# Interface mutations in a nanobody against an ArsR/SmtB family transcription factor

The starting design was a 125-residue nanobody whose three CDR loops lay against helices and adjoining loops of a bacterial ArsR/SmtB family transcription factor. All structures and binding outcomes here were computed, and none was measured experimentally.

Target sequence: MKELLNYTAAINDEVRLQLLAFLHLHKKLCVCELCESFNMIQSRISRHLKILKNANLLISTRNKAYIYYEINYENKHINVFLSLINDFDLKLPKLKKIECKD

Starting design: QVQLVESGGGSVQAGGSLRLSCAASGYTSRIKILGWFRQAPGKEREGVAALVKNSDTTYYADSVKGRFTVSLDNAKNTVYLQMNSLKPEDTALYYCAALNRLTPHPLDKSYVDYWGQGTQVTVSA

Structure prediction before any mutation:
């Protein structure tokens, strides 16, 4: 029961649903690219990403000063949530690709 | 059940332009990606261009990038392919395609759920 409550809490937010669909579509992205694409400051995006990661829906990787996020496809429940999101008309921003290097 | 009807194919000289249209009808609410594929004689069907519905995200094959533009009229569920600077190697049967799921690989034919009948584009030298 606790794991299910963590999933439902994590996806009970429009931005977090958009982040899941966006990362499924565009694969691995750094926090900077997500900030630019969603037109949000880093603290807001990072809070959403942390909630999704803590629910085991995303994984993160550090590369020097940058943190990258991607869908955790090893999670046995991830395809259920992606399928659920796919059944609804969710608007997504356009990817603003930027260089996330020192 | 989705039906895809292409129009706008024809013959044109190299350097010319054509605009293809594809009207989607039926149970279109599940369509996430609309796109165009083509098949030249003796070749495998290949992805040309795709557009993510409800996003301005587009994809193009390297061979057509800068010459072709995909666009969508959401109200009509109609996807267009503007083909400029046509070359003889663009000669093919062009298929409209619909995908019911988001994917990072919209130009991979294995992800297509519905196909149109195809419209012939012929580019003479």
């Amino acid at each position: 029961m606790k794991e299910l409550l963590n999933y439902t809490a994590a996806i009970n937010d429009e931005v977090r649903l958009q982040l899941l669909a966006f990362l499924h579509l565009h694969k691995k992205l750094c926090v900077c690219e997500l900030c630019e694409s969603f037109n949000m400051i880093q603290s807001r995006i990072s809070r959403h990403l942390k909630i999704l990661k803590n629910a085991n829906l995303l994984i993160s990787t550090r590369n020097k000063a940058y943190i990258y996020y991607e869908i955790n496809y090893e999670n046995k429940h991830i395809n259920v949530f992606l399928s659920l999101i796919n059944d609804f008309d969710l608007k997504l921003p356009k990817l603003k690709k930027i260089e996330c290097k020192d | 059940q989705v039906q895809l009807v292409e129009s706008g194919g024809g013959s044109v000289q190299a350097g010319g332009s054509l605009r293809l249209s594809c009207a989607a009808s039926g149970y279109t609410s599940r369509i996430k990606i609309l796109g165009w594929f083509r098949q030249a004689p003796g070749k495998e069907r290949e992805g040309v261009a795709a557009l993510v519905k409800n996003s301005d995200t587009t994809y193009y094959a390297d061979s057509v990038k800068g010459r072709f533009t995909v666009s969508l009229d959401n109200a009509k569920n109609t996807v267009y392919l503007q083909m400029n600077s046509l070359k003889p190697e663009d000669t093919a049967l062009y298929y409209c395609a619909a995908l019911n799921r988001l994917t990072p690989h919209p130009l991979d034919k294995s992800y297509v759920d519905y196909w149109g009948q195809g419209t012939q584009v012929t580019v003479s030298a």

Residues are numbered sequentially along each chain. In CDR1, Arg30 formed a salt bridge with target Asp87, and Lys32 hydrogen-bonded to the target backbone at Asn86 and Phe88. CDR2 rested on target Leu25 and His26 and reached Asp89, Lys91 and Leu92 in the C-terminal loop. CDR3 made backbone hydrogen bonds to target His24 and Asn86 and touched Lys27.

## 1. L102M

The L102M candidate was compared with the starting sequence, the initial working design, and its predicted binding was worse. Leu102 in CDR3 had hydrogen-bonded through its backbone to target His24 and Asn86. Methionine offers the same backbone groups, suggesting that the side chain mattered, but the candidate could not be placed reliably.

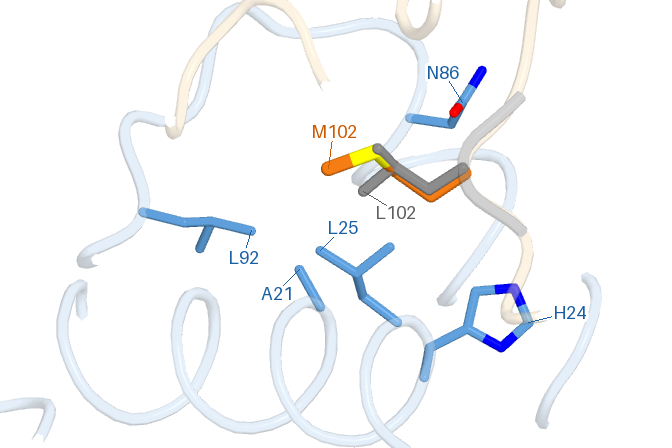
L102M near target Ala21, His24, Leu25, Asn86 and Leu92, with the old side chain gray, the new one orange and target residues blue. Here and below, any dashes link polar atoms that lie close in one sampled model; the discussion ignores those that don't recur across predictions.

## 2. R101K

With R101K, the nanobody was expected only to match the working design, so arginine stayed. Both long, positive side chains lay against target Asn86, which probably made them interchangeable at this CDR3 position.

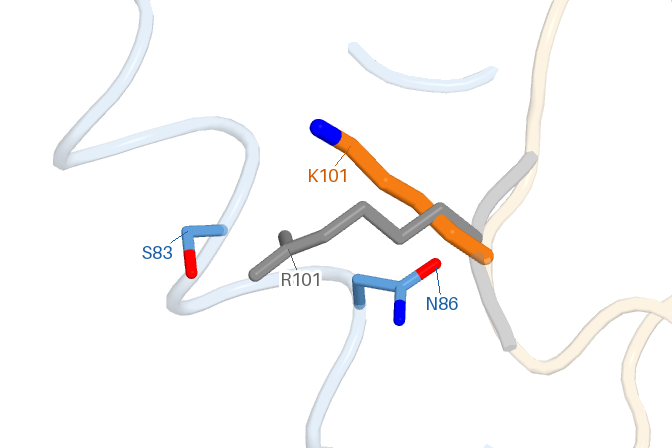
R101K beside target Ser83 and Asn86.

## 3. K32N

K32N was dropped, with weaker predicted binding. Binder Lys32 had rested on target Asn86 and bonded to the backbone there and at Phe88. The candidate had no dependable pose, but asparagine was plausibly too short to reach those carbonyls.

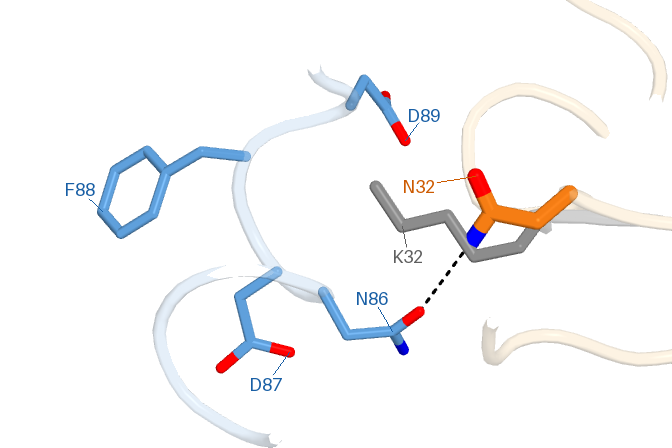
K32N near target Asn86, Asp87, Phe88 and Asp89.

## 4. K32S

Set against the working design, K32S was predicted to bind worse and was discarded. Its placement was also uncertain. Serine, like asparagine, lacks the reach and positive charge that probably suited binder Lys32 to the target's backbone oxygens.

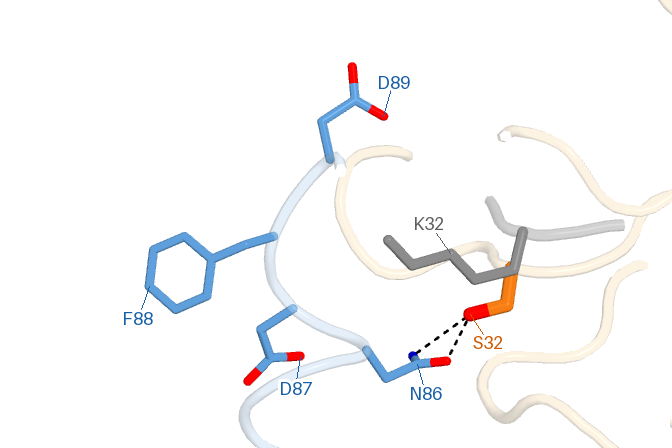
K32S near target Asn86, Asp87, Phe88 and Asp89.

## 5. T57D/Y59Q

With T57D/Y59Q, the nanobody was predicted to outperform the working design, and both CDR2 mutations were carried forward. Thr57 had simply rested on target His26. Asp57 added a hydrogen bond to it, packed against target Lys94 and Leu95, and bonded to the Leu95 backbone. Binder Tyr59 had grazed target Leu25 and His26, whereas Gln59 made no consistent contact. The carboxylate's new bonds offered a likely explanation, although neither mutation was tested alone.

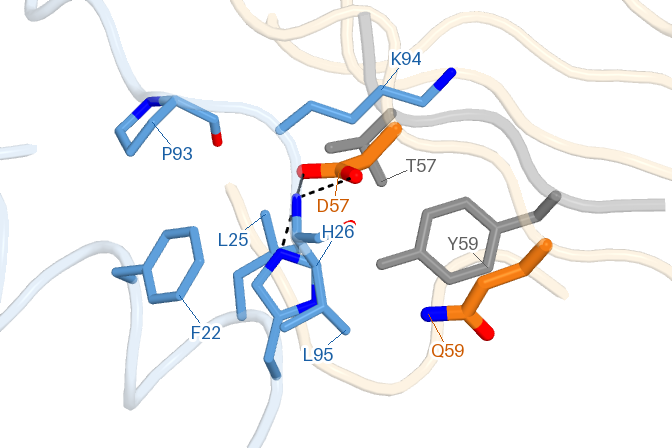
T57D/Y59Q near target Leu25, His26, Lys94 and Leu95.

## 6. D57N/P104I

D57N/P104I was rejected, with far weaker predicted binding. It removed the charge of binder Asp57 beside target His26 and Lys94, and replaced the CDR3 proline lying against target His24 and Lys27. No reliable pose emerged, and lost charge, altered loop shape or both could have been responsible.

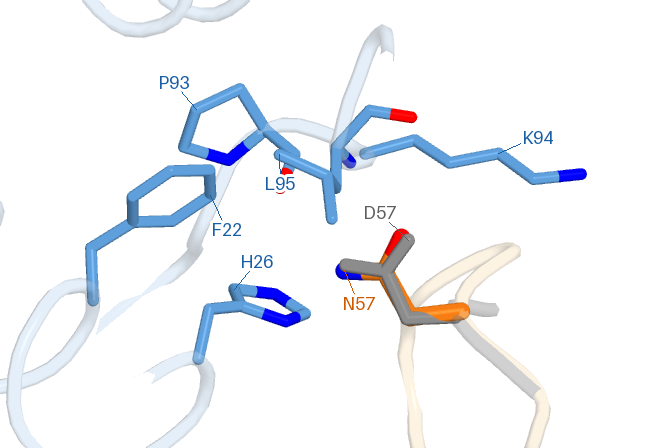
D57N overlaid on the earlier pose, near target His26, Lys94 and Leu95.

## 7. L102F

L102F was assessed against the working design and replaced it, with far better predicted binding. Phe102 kept the backbone hydrogen bonds to target His24 and Asn86 and newly packed against Ala21 and Leu92. The ring apparently covered a hydrophobic patch that leucine had not filled.

CDR2 adjusted too: Asn54 gained contact with target Lys91, while the Asp56 backbone hydrogen-bonded to target Lys94 and Asp57 formed a salt bridge with it. Binder Ser55 lost contact with target Leu92, and binder Asn100 lost its backbone bond to target Asn86.

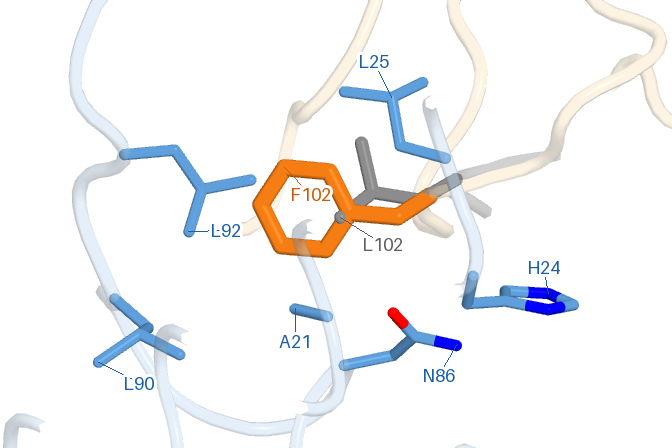
L102F among target Ala21, His24, Asn86 and Leu92.

## 8. F102T/H105W

F102T/H105W left the working design much the better predicted binder and was not adopted. Threonine probably could not replace the ring against target Ala21 and Leu92. Tryptophan also added bulk where binder His105 had only brushed target Lys27. The candidate had no trustworthy pose, and the two effects could not be separated.

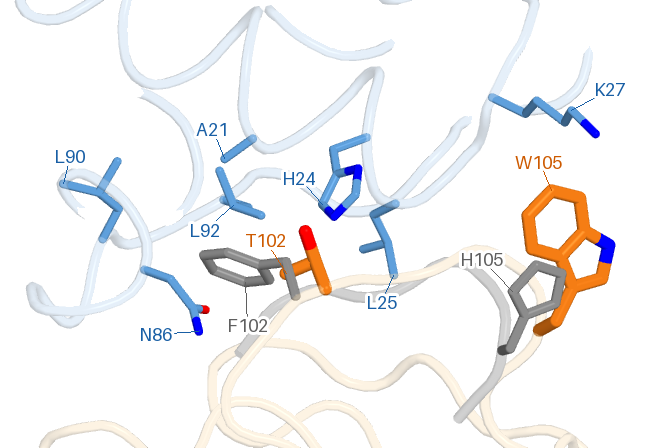
F102T/H105W near target Ala21, His24, Lys27 and Leu92.

## 9. N54S

N54S was kept, with better predicted binding. In the working design, Asn54 had only packed against target Lys91. Ser54 preserved that contact and added a hydrogen bond to the backbone of target Leu92. The shorter side chain seemed to hold its hydroxyl at a suitable distance from the loop.

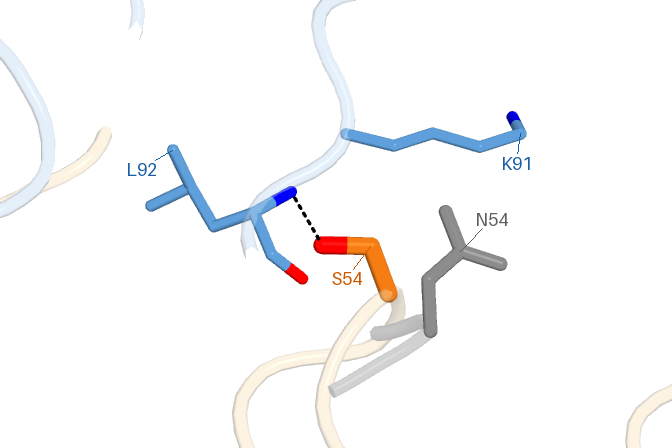
N54S beside target Lys91 and Leu92.

## 10. R30K/D57W

Compared with the working design, R30K/D57W was predicted to bind far worse and was set aside. Lys30 exchanged arginine's hydrogen bond to the backbone of target Asp87 for a salt bridge with that residue. Trp57 still touched target His26 and Lys94 but lost the hydrogen bonds to His26 and Leu95 and the Lys94 salt bridge. The backbone bond from binder Asp56 to Lys94 also disappeared. These polar losses were the likelier cause, though R30K may have contributed.

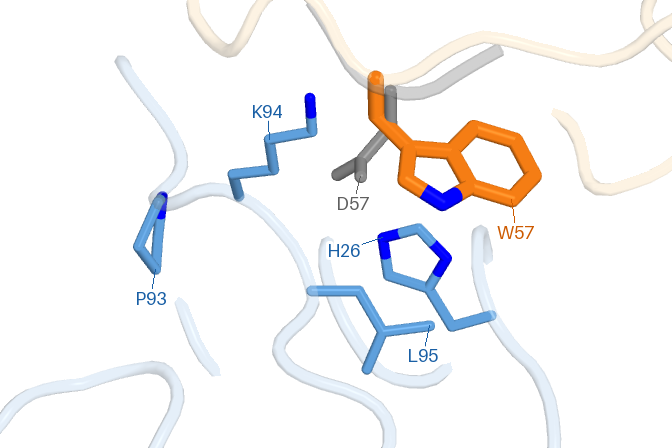
D57W near target His26, Pro93, Lys94 and Leu95.

## 11. R30M

With R30M, predicted binding was about level with the working design, which remained unchanged. Met30 gave up the hydrogen bond to the target backbone and instead lay along target Asp87, Phe88 and Asp89. The added packing may have offset the lost bond.

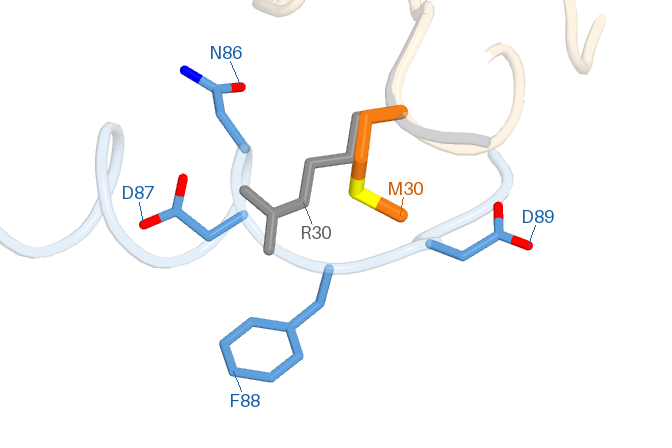
R30M beside target Asp87, Phe88 and Asp89.

## 12. D57T/F102L

D57T/F102L was dropped, as modelled binding was far worse. Restoring both starting residues removed the carboxylate facing target His26 and Lys94 and the ring against target Ala21 and Leu92. The candidate could not be positioned confidently, and the result supported the pair's value without apportioning it.

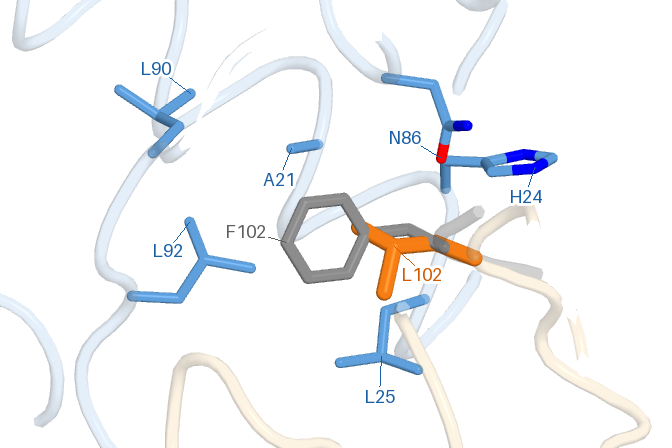
F102L among target Ala21, His24, Asn86 and Leu92.

## 13. F102W/T103L

F102W/T103L was weighed against the working design and discarded, its predicted binding being far worse. No convincing pose was found. Tryptophan may have been too large for the space by target Ala21 and Leu92. Alternatively, replacing binder Thr103, which had only skimmed target His24 and Leu25, may have disturbed CDR3.

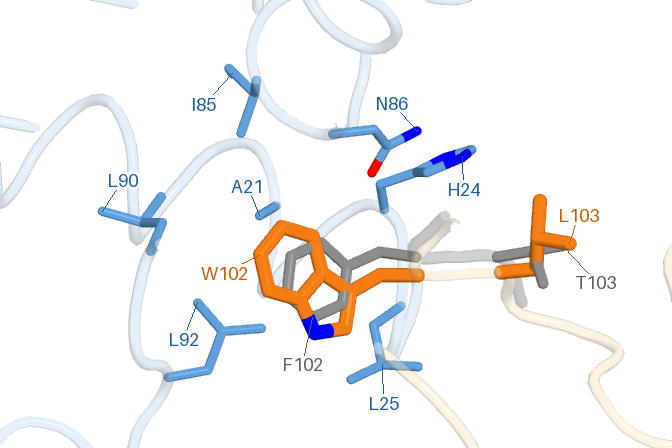
F102W/T103L near target Ala21, His24, Leu25 and Leu92.

## 14. S55W/D57S

With S55W/D57S, the nanobody was expected to fall far short of the working design, so neither mutation was retained. Binder Ser55 and Asp57 had both contacted target Lys94. Tryptophan might have crowded that lysine, and serine could not replace the salt bridge, but the candidate's placement was too uncertain to tell.

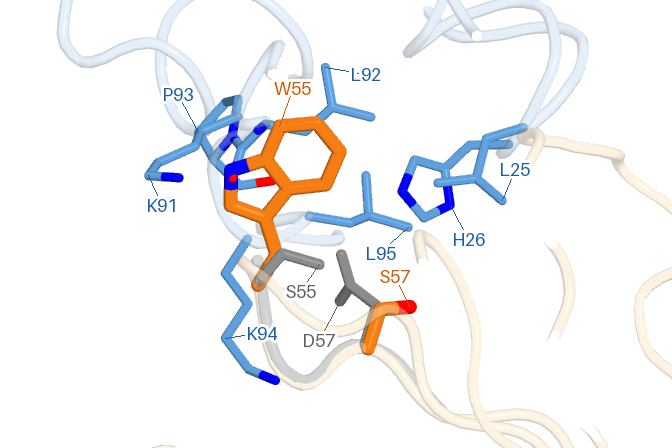
S55W/D57S overlaid on the earlier pose, near target His26, Leu92, Lys94 and Leu95.

## 15. S54D

S54D was rejected, with weaker computed binding. Asp54 gained a salt bridge with target Lys91 but lost serine's bond to the target Leu92 backbone and brought negative charge close to target Asp89. Binder Lys32 also lost its bond to the target Asn86 backbone. Repulsion and lost hydrogen bonds apparently outweighed the new ion pair.

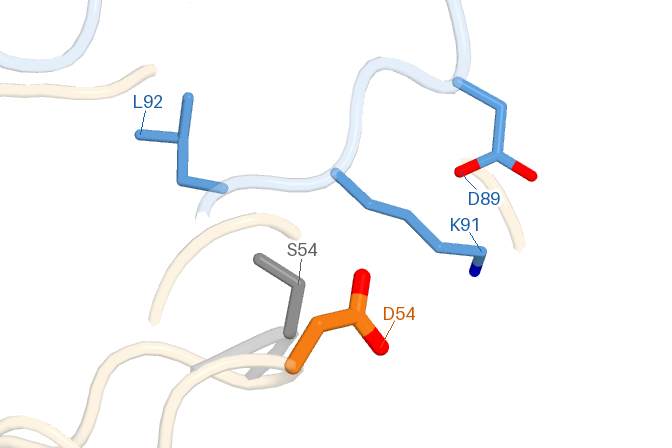
S54D beside target Asp89, Lys91 and Leu92.

## 16. R101W

Relative to the working design, R101W was predicted to bind far worse and was not kept. Trp101 lay against target Asn86 as arginine had, so the contacts did not explain the decline. The earlier tolerance of lysine suggested a preference for a flexible, positive side chain.

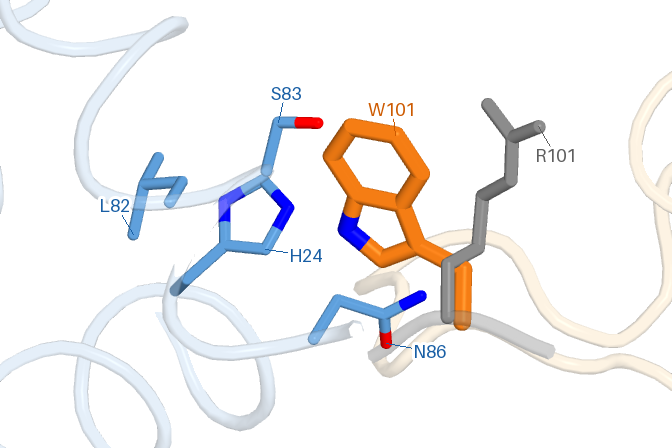
R101W near target His24, Leu82, Ser83 and Asn86.

## 17. S54K/F102P

S54K/F102P left the working design far ahead in predicted binding and was discarded. Without a reliable pose, either mutation was suspect. Lysine replaced a small hydrogen-bonding residue with a positive one near target Lys91. Proline removed both the aromatic ring and the backbone NH, potentially disrupting the bonds to target His24 and Asn86.

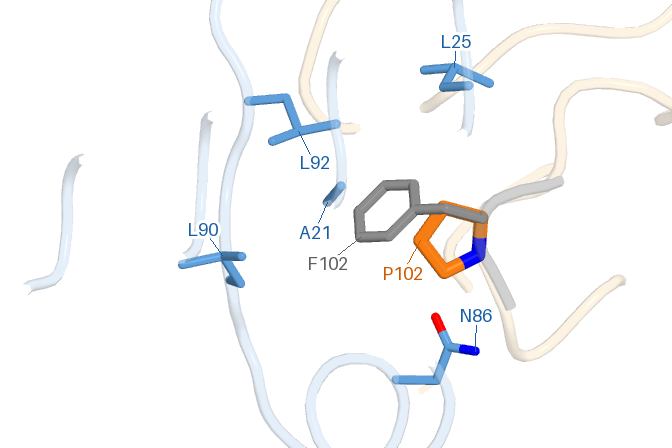
F102P overlaid on the earlier pose, near target Ala21, Asn86 and Leu92.

## 18. T103F

T103F was dropped, with poorer predicted binding. Threonine and phenylalanine both made only glancing contact with target His24 and Leu25. The larger side chain thus gained no packing, and the contacts left the decline unexplained.

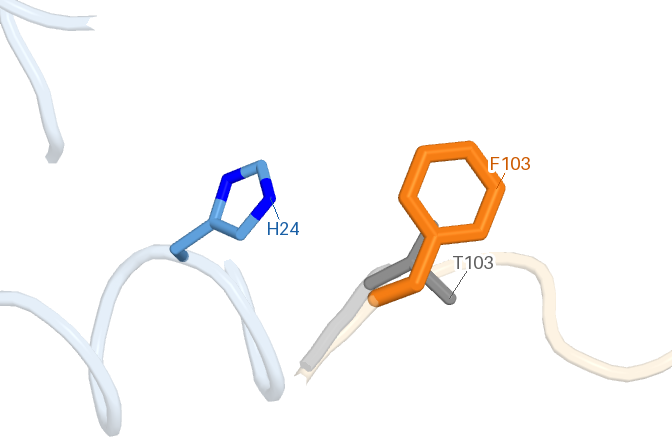
T103F beside target His24.

## Final design and target preferences

The best design carried N54S/T57D/Y59Q/L102F. It had a confidently modelled interface and was predicted to bind far better than the starting nanobody.

Final design: QVQLVESGGGSVQAGGSLRLSCAASGYTSRIKILGWFRQAPGKEREGVAALVKSSDDTQYADSVKGRFTVSLDNAKNTVYLQMNSLKPEDTALYYCAALNRFTPHPLDKSYVDYWGQGTQVTVSA

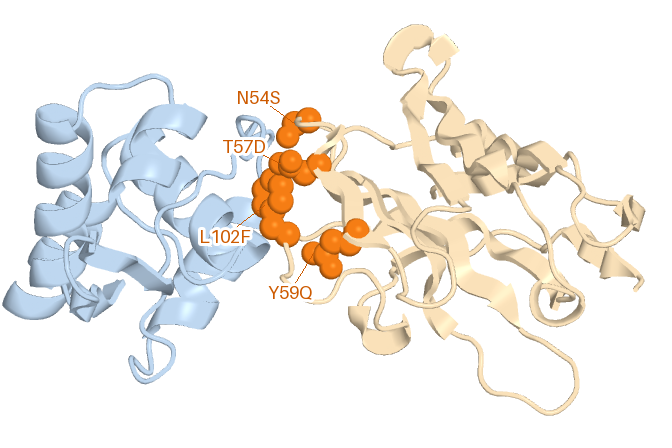
The final complex, with the target pale blue, the binder pale orange and side chains differing from the start as orange spheres.

The predictions favored a fitted hydrophobic contact flanked by polar bonds, many to the target's backbone. Binder position 102 did best with phenylalanine against target Ala21 and Leu92, ahead of leucine and methionine. Position 32 favored a long, positive lysine reaching the carbonyls of target Asn86 and Phe88, and position 54 a small serine bonding to target Leu92. Aspartate at binder position 57 appeared well suited to target His26, Lys94 and Leu95, although it was never varied alone. Binder position 30 tolerated methionine, and position 101 lysine.

The predictions disfavored shortening binder Lys32, placing negative charge at position 54 near target Asp89, and adding aromatic bulk at binder positions 101 or 103. They also argued for retaining Asp57 and Phe102, since every paired mutation that removed either was predicted to bind far worse.